User: The target is the IS21-like transposase C-terminal domain-containing protein from Desulforamulus profundi.
Target sequence: MDEANNYLLKICNKLNAKPQDTRDGQSALACLEQERANLLTLPPMFDSARVVNARVDKYATIVVDQNHYSVPDHLVGELVMVKIYSSRICCFYKDAKIAEHARLTGCHEWRLELSHYLETLKKKPGALAGSMALQQADQKIKQIFETYYTKKEKEFIELMQ
Starting minibinder: HHHHGGGELTEEDIEALLEFIAIAMDIIEEEDDQDEAIERLFDLKDEMLERVKESDEAGVLTLMIMNEMVKLVQKKFQ

Computed backbone of the complex, before any changes:
Amino acid sequence: MDEANNYLLKICNKLNAKPQDTRDGQSALACLEQERANLLTLPPMFDSARVVNARVDKYATIVVDQNHYSVPDHLVGELVMVKIYSSRICCFYKDAKIAEHARLTGCHEWRLELSHYLETLKKKPGALAGSMALQQADQKIKQIFETYYTKKEKEFIELMQ
Amino acid sequence: HHHHGGGELTEEDIEALLEFIAIAMDIIEEEDDQDEAIERLFDLKDEMLERVKESDEAGVLTLMIMNEMVKLVQKKFQ
Repeated sequence: MDEANNYLLKICNKLNAKPQDTRDGQSALACLEQERANLLTLPPMFDSARVVNARVDKYATIVVDQNHYSVPDHLVGELVMVKIYSSRICCFYKDAKIAEHARLTGCHEWRLELSHYLETLKKKPGALAGSMALQQADQKIKQIFETYYTKKEKEFIELMQ
Repeated sequence: HHHHGGGELTEEDIEALLEFIAIAMDIIEEEDDQDEAIERLFDLKDEMLERVKESDEAGVLTLMIMNEMVKLVQKKFQ
């Protein structure tokens, strides 16, 4: 029982967490002001980023320093330019920014942004009808996992007899 | 009962989502290769999106569940 509750709590915490575009220990406002200052200076020839090109794989990800980062799924097979900063990465296609992620510090880790996998589904007009579904999705996902674990617990108890 | 466009969850959609979780958890438990587990999860996600294509809400939930399953794979193979 404690194992199932701990597992559910981990999932709920992950569902409530957003990808952060701020560094640990900084407020979002402080990071925004730093980025604004960089935008207001005369354009530098290069910002401080390392720049690489990366091919979008079949999972709609690119690989930077052995870590996987999602990009919009209509870009599978395309080549994107990646600007790698100390705490984040930014991806560009045809000079448009198409993704931004907080930088992963380990290896063989995955950072997926949900909206990147909705791009193919949004090709139909009227996708805004799903905005109410998105507003309730966090609560509904918790309910679905709770239902799953309840059924799993019943099955486990029956098997232990 | 039927699946219509318009984004609402049906009982059939909820049952499909529960089945998706069960199969995904089995994949994660059984596989001893991270790349194979990821491949199977993405294949399963695509099948699920087709199965629930009449519901935008079920599609979003499928993708959210997929994201959590990928995180579980990463944790298992750390």
How does the binder sit?

Advisor: Its first helix rests against target I144, T147, F145 and Y148, and its second meets target Y59 and W110. The third runs along a largely hydrophobic surface that includes target L114, L118, L134 and I141. All structures here are computed, and every verdict on binding is a prediction from a modelled interface, not a measurement. Mutations are made in the binder and judged against the incumbent, the best design so far.

User: G59, in helix 3, has no steady target contact. Does G to Q at position 59 raise, lower or preserve binding?

Advisor: It lowers predicted binding sharply, leaving no reliable bound arrangement. The contacts don't explain why.

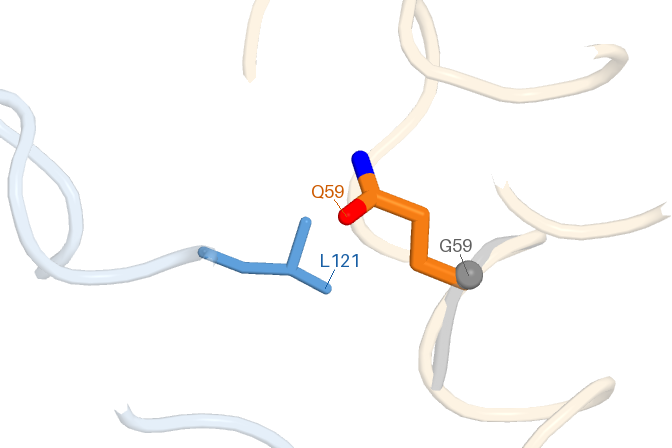
G to Q at position 59, overlaid on the incumbent's pose near target L121, with the old side chain gray, the new one orange and target residues blue. Here and below, any dashes link polar atoms that lie close in one sampled model; the text counts only contacts that most of the models share.

User: L18, in helix 1, packs against target I144, T147 and Y148. Good or bad for binding: L to A at position 18?

Advisor: Very bad, by prediction. The binder finds no convincing placement, probably because alanine is too short to cover that hydrophobic patch.

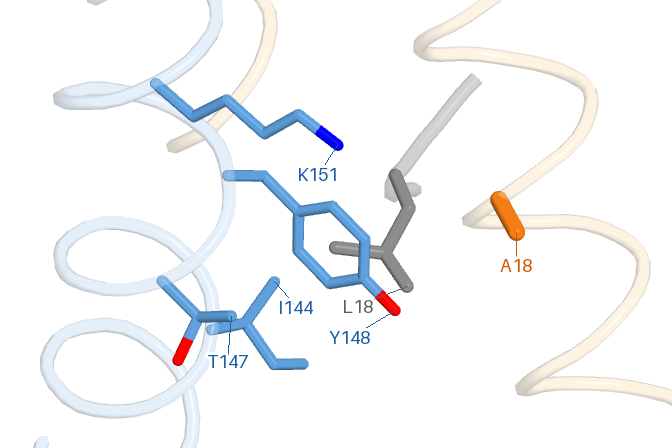
L to A at position 18, with target I144, T147, Y148 and K151.

User: F42, in helix 2, lies against target Y59. After F to H at position 42, does the binder bind more or less avidly?

Advisor: Far less avidly, the modelling suggests, and its position becomes uncertain. Histidine keeps a ring but is smaller and more polar, which may suit this aromatic neighbor poorly.

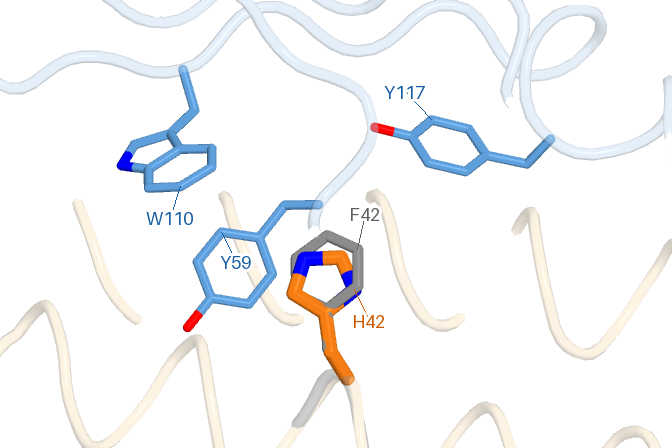
F to H at position 42, overlaid on the incumbent's pose near target Y59, W110 and Y117.

User: Loop residues H4 and D33 make no lasting target contact, while L63, in helix 3, meets target L114, Y117 and L118. Do H to R at position 4, D to N at 33 and L to V at 63 weaken binding?

Advisor: Yes, predicted binding falls. The loop positions stay free, V63 keeps the same partners, and binder I21 gains target I144. The shorter valine may pack less snugly, but no mutation is isolated.

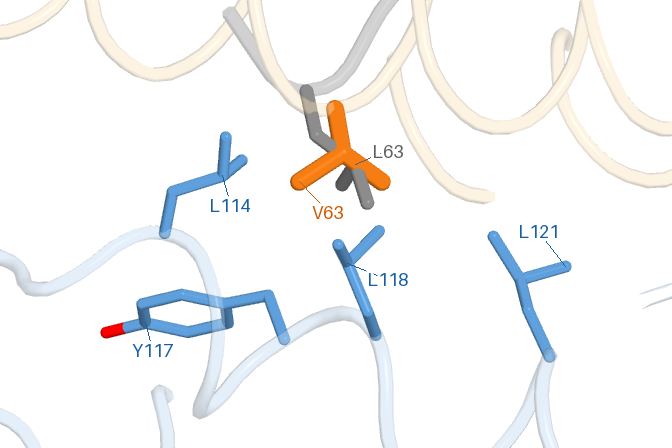
L to V at position 63, with target L114, Y117, L118 and L121.

User: In helix 3, L61 contacts target A137, K140 and I141, and K71 grazes target K14. Do F to I at position 42, L to I at 61 and K to Q at 71 raise, lower or preserve binding?

Advisor: They lower it greatly in the prediction, and no dependable complex forms. Losing the ring beside target Y59 or changing the branching at 61 could each disturb packing.

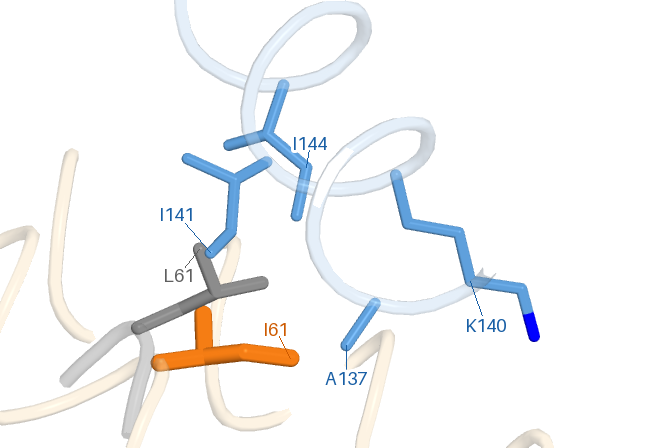
L to I at position 61, with target A137, K140, I141 and I144.

User: I23, in helix 1, has no regular target partner. Good or bad: I to E at position 23, F to H at 42 and K to E at 71?

Advisor: Predicted to be very bad, with no settled binding mode. The histidine is damaging alone, so this says little about either glutamate.

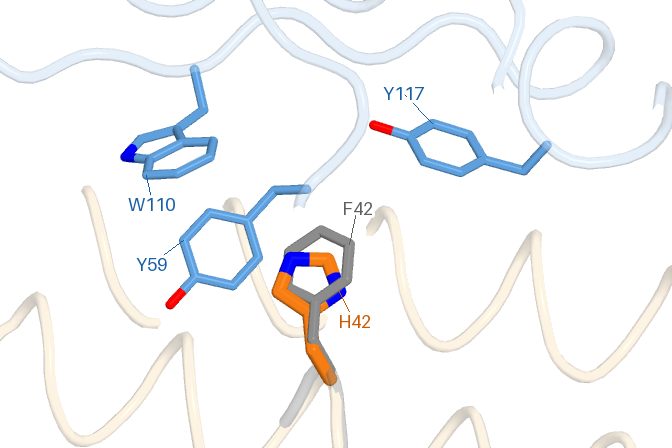
F to H at position 42, overlaid on the incumbent's pose near target Y59, W110 and Y117.

User: Take K to Y at position 71 alone, where the lysine only skims target K14. More or less avid?

Advisor: Much less avid, as modelled, and the docking is unreliable. So faint a contact doesn't account for the loss.

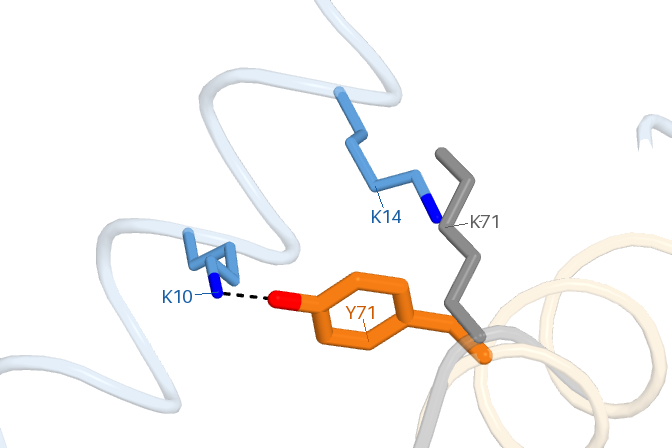
K to Y at position 71, with target K10 and K14.

User: Q34, in helix 2, hydrogen-bonds to the backbone of target H108. D56, in helix 3, brushes target G130, and terminal Q78 brushes target E109. Do Q to L at position 34, D to N at 56 and Q to F at 78 weaken binding?

Advisor: Yes, severely, according to the prediction, which yields no trustworthy placement. Leucine's side chain cannot make that hydrogen bond, though the other mutations may contribute.

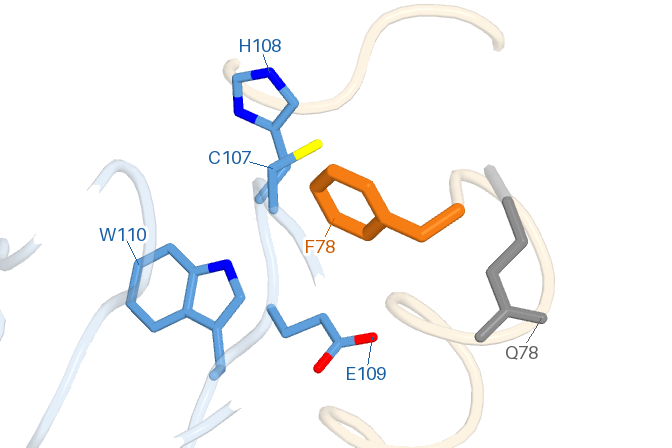
Q to F at position 78, overlaid on the incumbent's pose near target C107, H108, E109 and W110.

User: E39, in helix 2, forms a salt bridge with target K58. Do E to M at position 39, L to V at 63 and K to E at 71 raise, lower or preserve binding?

Advisor: They lower computed binding steeply, and the fit is unresolved. Methionine cannot keep the salt bridge, but the loss can't be pinned on one mutation.

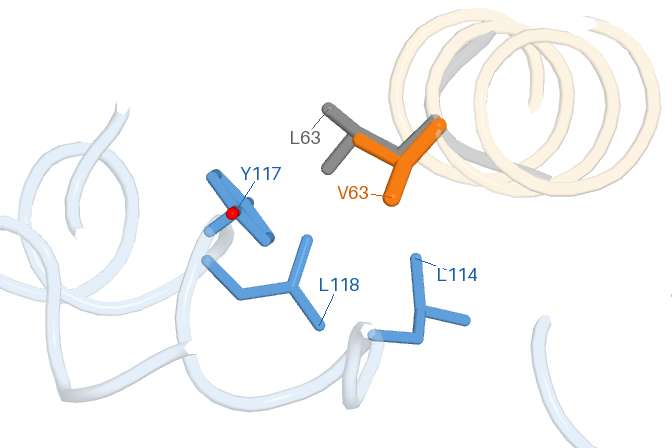
L to V at position 63, overlaid on the incumbent's pose near target L114, Y117 and L118.

User: I21, in helix 1, touches target F145 and Y148. Q74, in helix 3, touches target E109 and hydrogen-bonds to the backbone of target W110. Good or bad: I to A at position 21, F to H at 42 and Q to N at 74?

Advisor: Very bad in the model, with no clear bound state. Both shortened side chains may fall short of their partners, but the histidine could explain it alone.

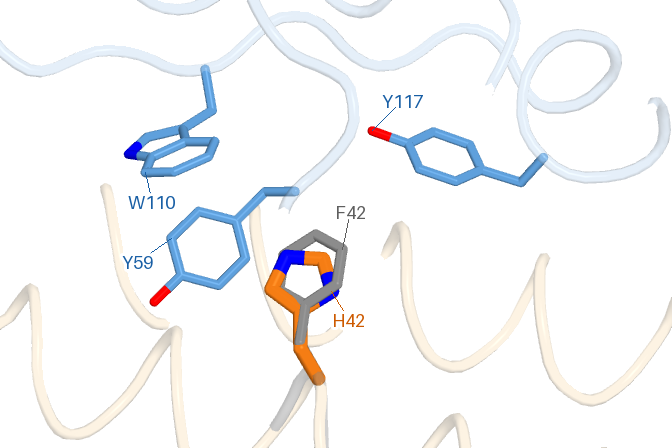
F to H at position 42, overlaid on the incumbent's pose near target Y59, W110 and Y117.

User: A22, in helix 1, just reaches target Y148. After A to I at position 22, is binding more or less avid?

Advisor: The prediction is far less avid, without a credible docking. A bulky branched side chain may crowd the tyrosine or the binder's own helices.

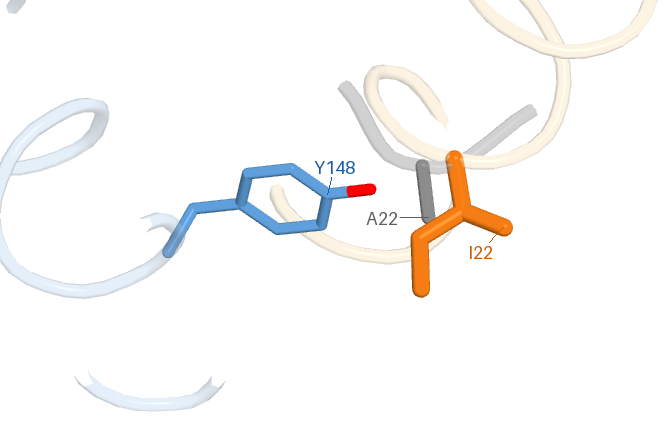
A to I at position 22, with target Y148.

User: Does K to E at position 71, beside target K14, weaken binding by itself?

Advisor: Yes, predicted binding drops heavily and the placement turns doubtful. Opposite charges should attract, so the contacts don't explain it. This mutation may suffice to explain the losses in the earlier combinations containing it.

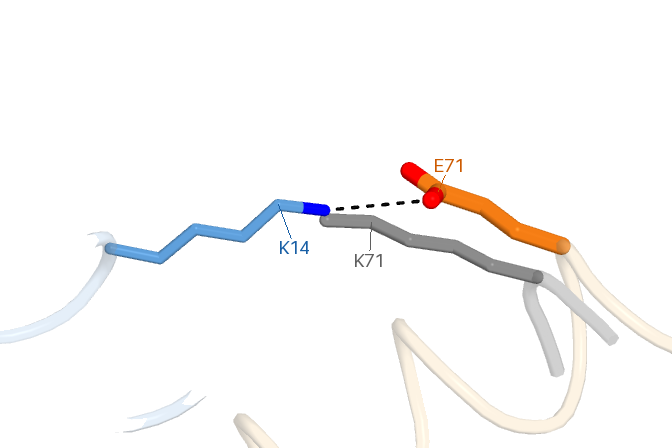
K to E at position 71, with target K14.

User: I38, in helix 2, packs against target Y59 and W110. Does I to V at position 38 raise, lower or preserve binding?

Advisor: It raises predicted binding greatly, and this design becomes the incumbent. V38 keeps target W110 but leaves Y59. Binder D35 now lies against target H108 and hydrogen-bonds to it and to target H68, while binder E39 loses its salt bridge. Removing one carbon probably lets helix 2 settle more favorably.

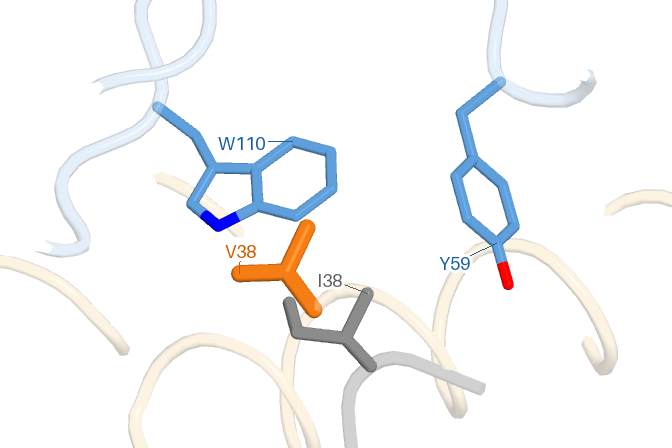
I to V at position 38, with target Y59 and W110.

User: In this incumbent, D35 also hydrogen-bonds to target W110, F42 touches target Y59, W110, L112 and Y117, and L61 adds target I144 to its partners. Good or bad: D to N at position 35, F to L at 42 and L to A at 61?

Advisor: Very bad, the prediction says, with no well-defined complex. Neutralizing the aspartate, removing the ring and trimming the leucine could each cost binding.

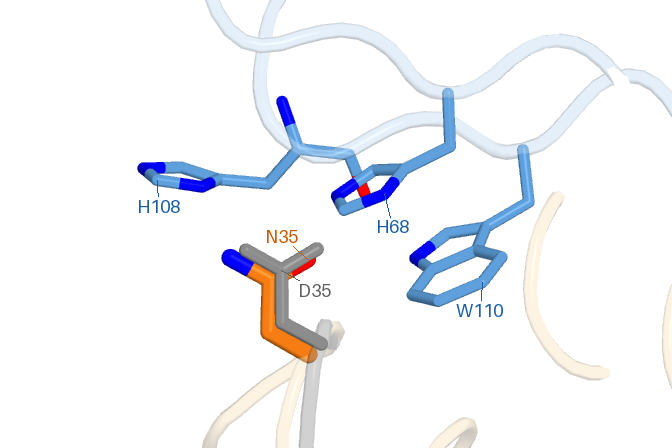
D to N at position 35, overlaid on the incumbent's pose near target H68, H108 and W110.

User: Q34 bonds to and rests on target H108, V38 meets target W110, and V60, in helix 3, meets target L134. More or less avid after Q to E at position 34, V to I at 38 and V to L at 60?

Advisor: Much less avid by computation, and the binder's location is uncertain. Undoing the helpful valine at 38 is a likely contributor, though the other two may matter.

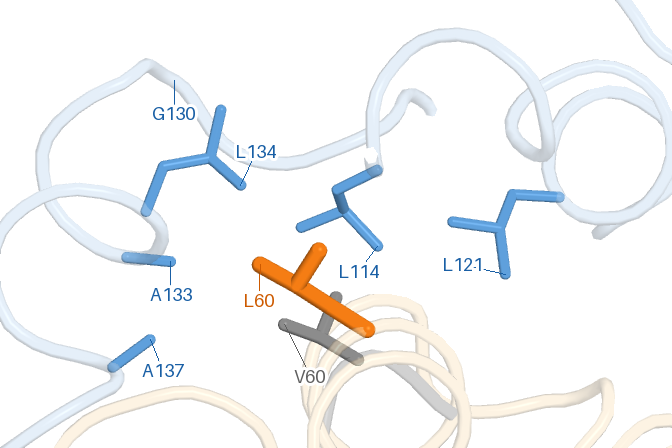
V to L at position 60, with target L114, L121, G130, A133, L134 and A137.

User: D33 still has no steady partner, E39 now lies on target Y59 and W110, and G59 grazes target L121. Do D to S at position 33, E to M at 39 and G to Q at 59 weaken binding?

Advisor: No, they strengthen predicted binding, and all three pass into the new incumbent. S33 stays free, and M39 keeps both aromatic partners, which plausibly suit an uncharged side chain. Q59 packs against target L121 and hydrogen-bonds to target K124. Binder N67 gains target L114, while binder D35 loses target H68 and binder L61 loses target I144.

No single mutation can be credited. The same glutamine is harmful in the starting design, so its effect may depend on the accompanying mutations.

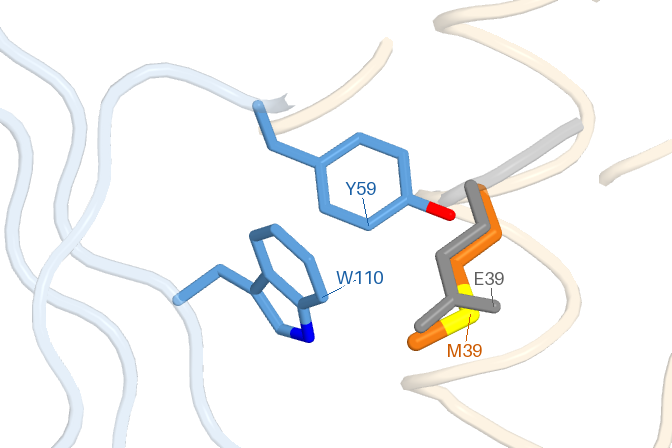
E to M at position 39, with target Y59 and W110.

User: Which design is best overall?

Advisor: That last one, carrying S33, V38, M39 and Q59. Its modelled interface is confident, and its predicted binding is far better than the start's.
Final sequence: HHHHGGGELTEEDIEALLEFIAIAMDIIEEEDSQDEAVMRLFDLKDEMLERVKESDEAQVLTLMIMNEMVKLVQKKFQ

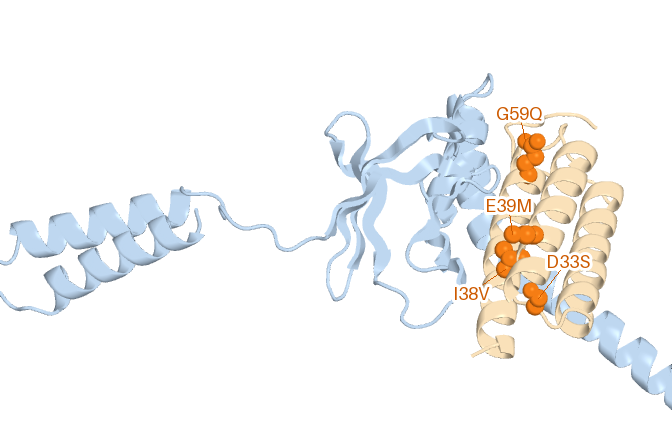
The final complex, with the target pale blue, the binder pale orange and side chains that differ from the start as orange spheres.

User: What does this target want from a binder?

Advisor: The predictions favor hydrophobic coverage from all three helices. Binder L18, I21 and M25 cover target Y148 and its neighbors. Binder V60, L61, L63, M64 and I65 supply nonpolar side chains along the target's helices, from Y117 to F145. Around target W110, they favor a small valine at binder position 38 and phenylalanine at 42, with methionine accommodated at 39.

Polar contacts complete the modelled interface: binder Q34 and D35 with target H108, binder Q74 with the backbone of target W110, binder E57 with target K140, and binder Q59 with target K124. Their individual worth is not established.

The predictions argue against alanine at binder position 18, isoleucine at 22 or 38, histidine at 42, and tyrosine or glutamate at 71, though these single substitutions are all judged in the starting background. Position 59 shows why a mutation that hurts in one design can deserve another look in a different one.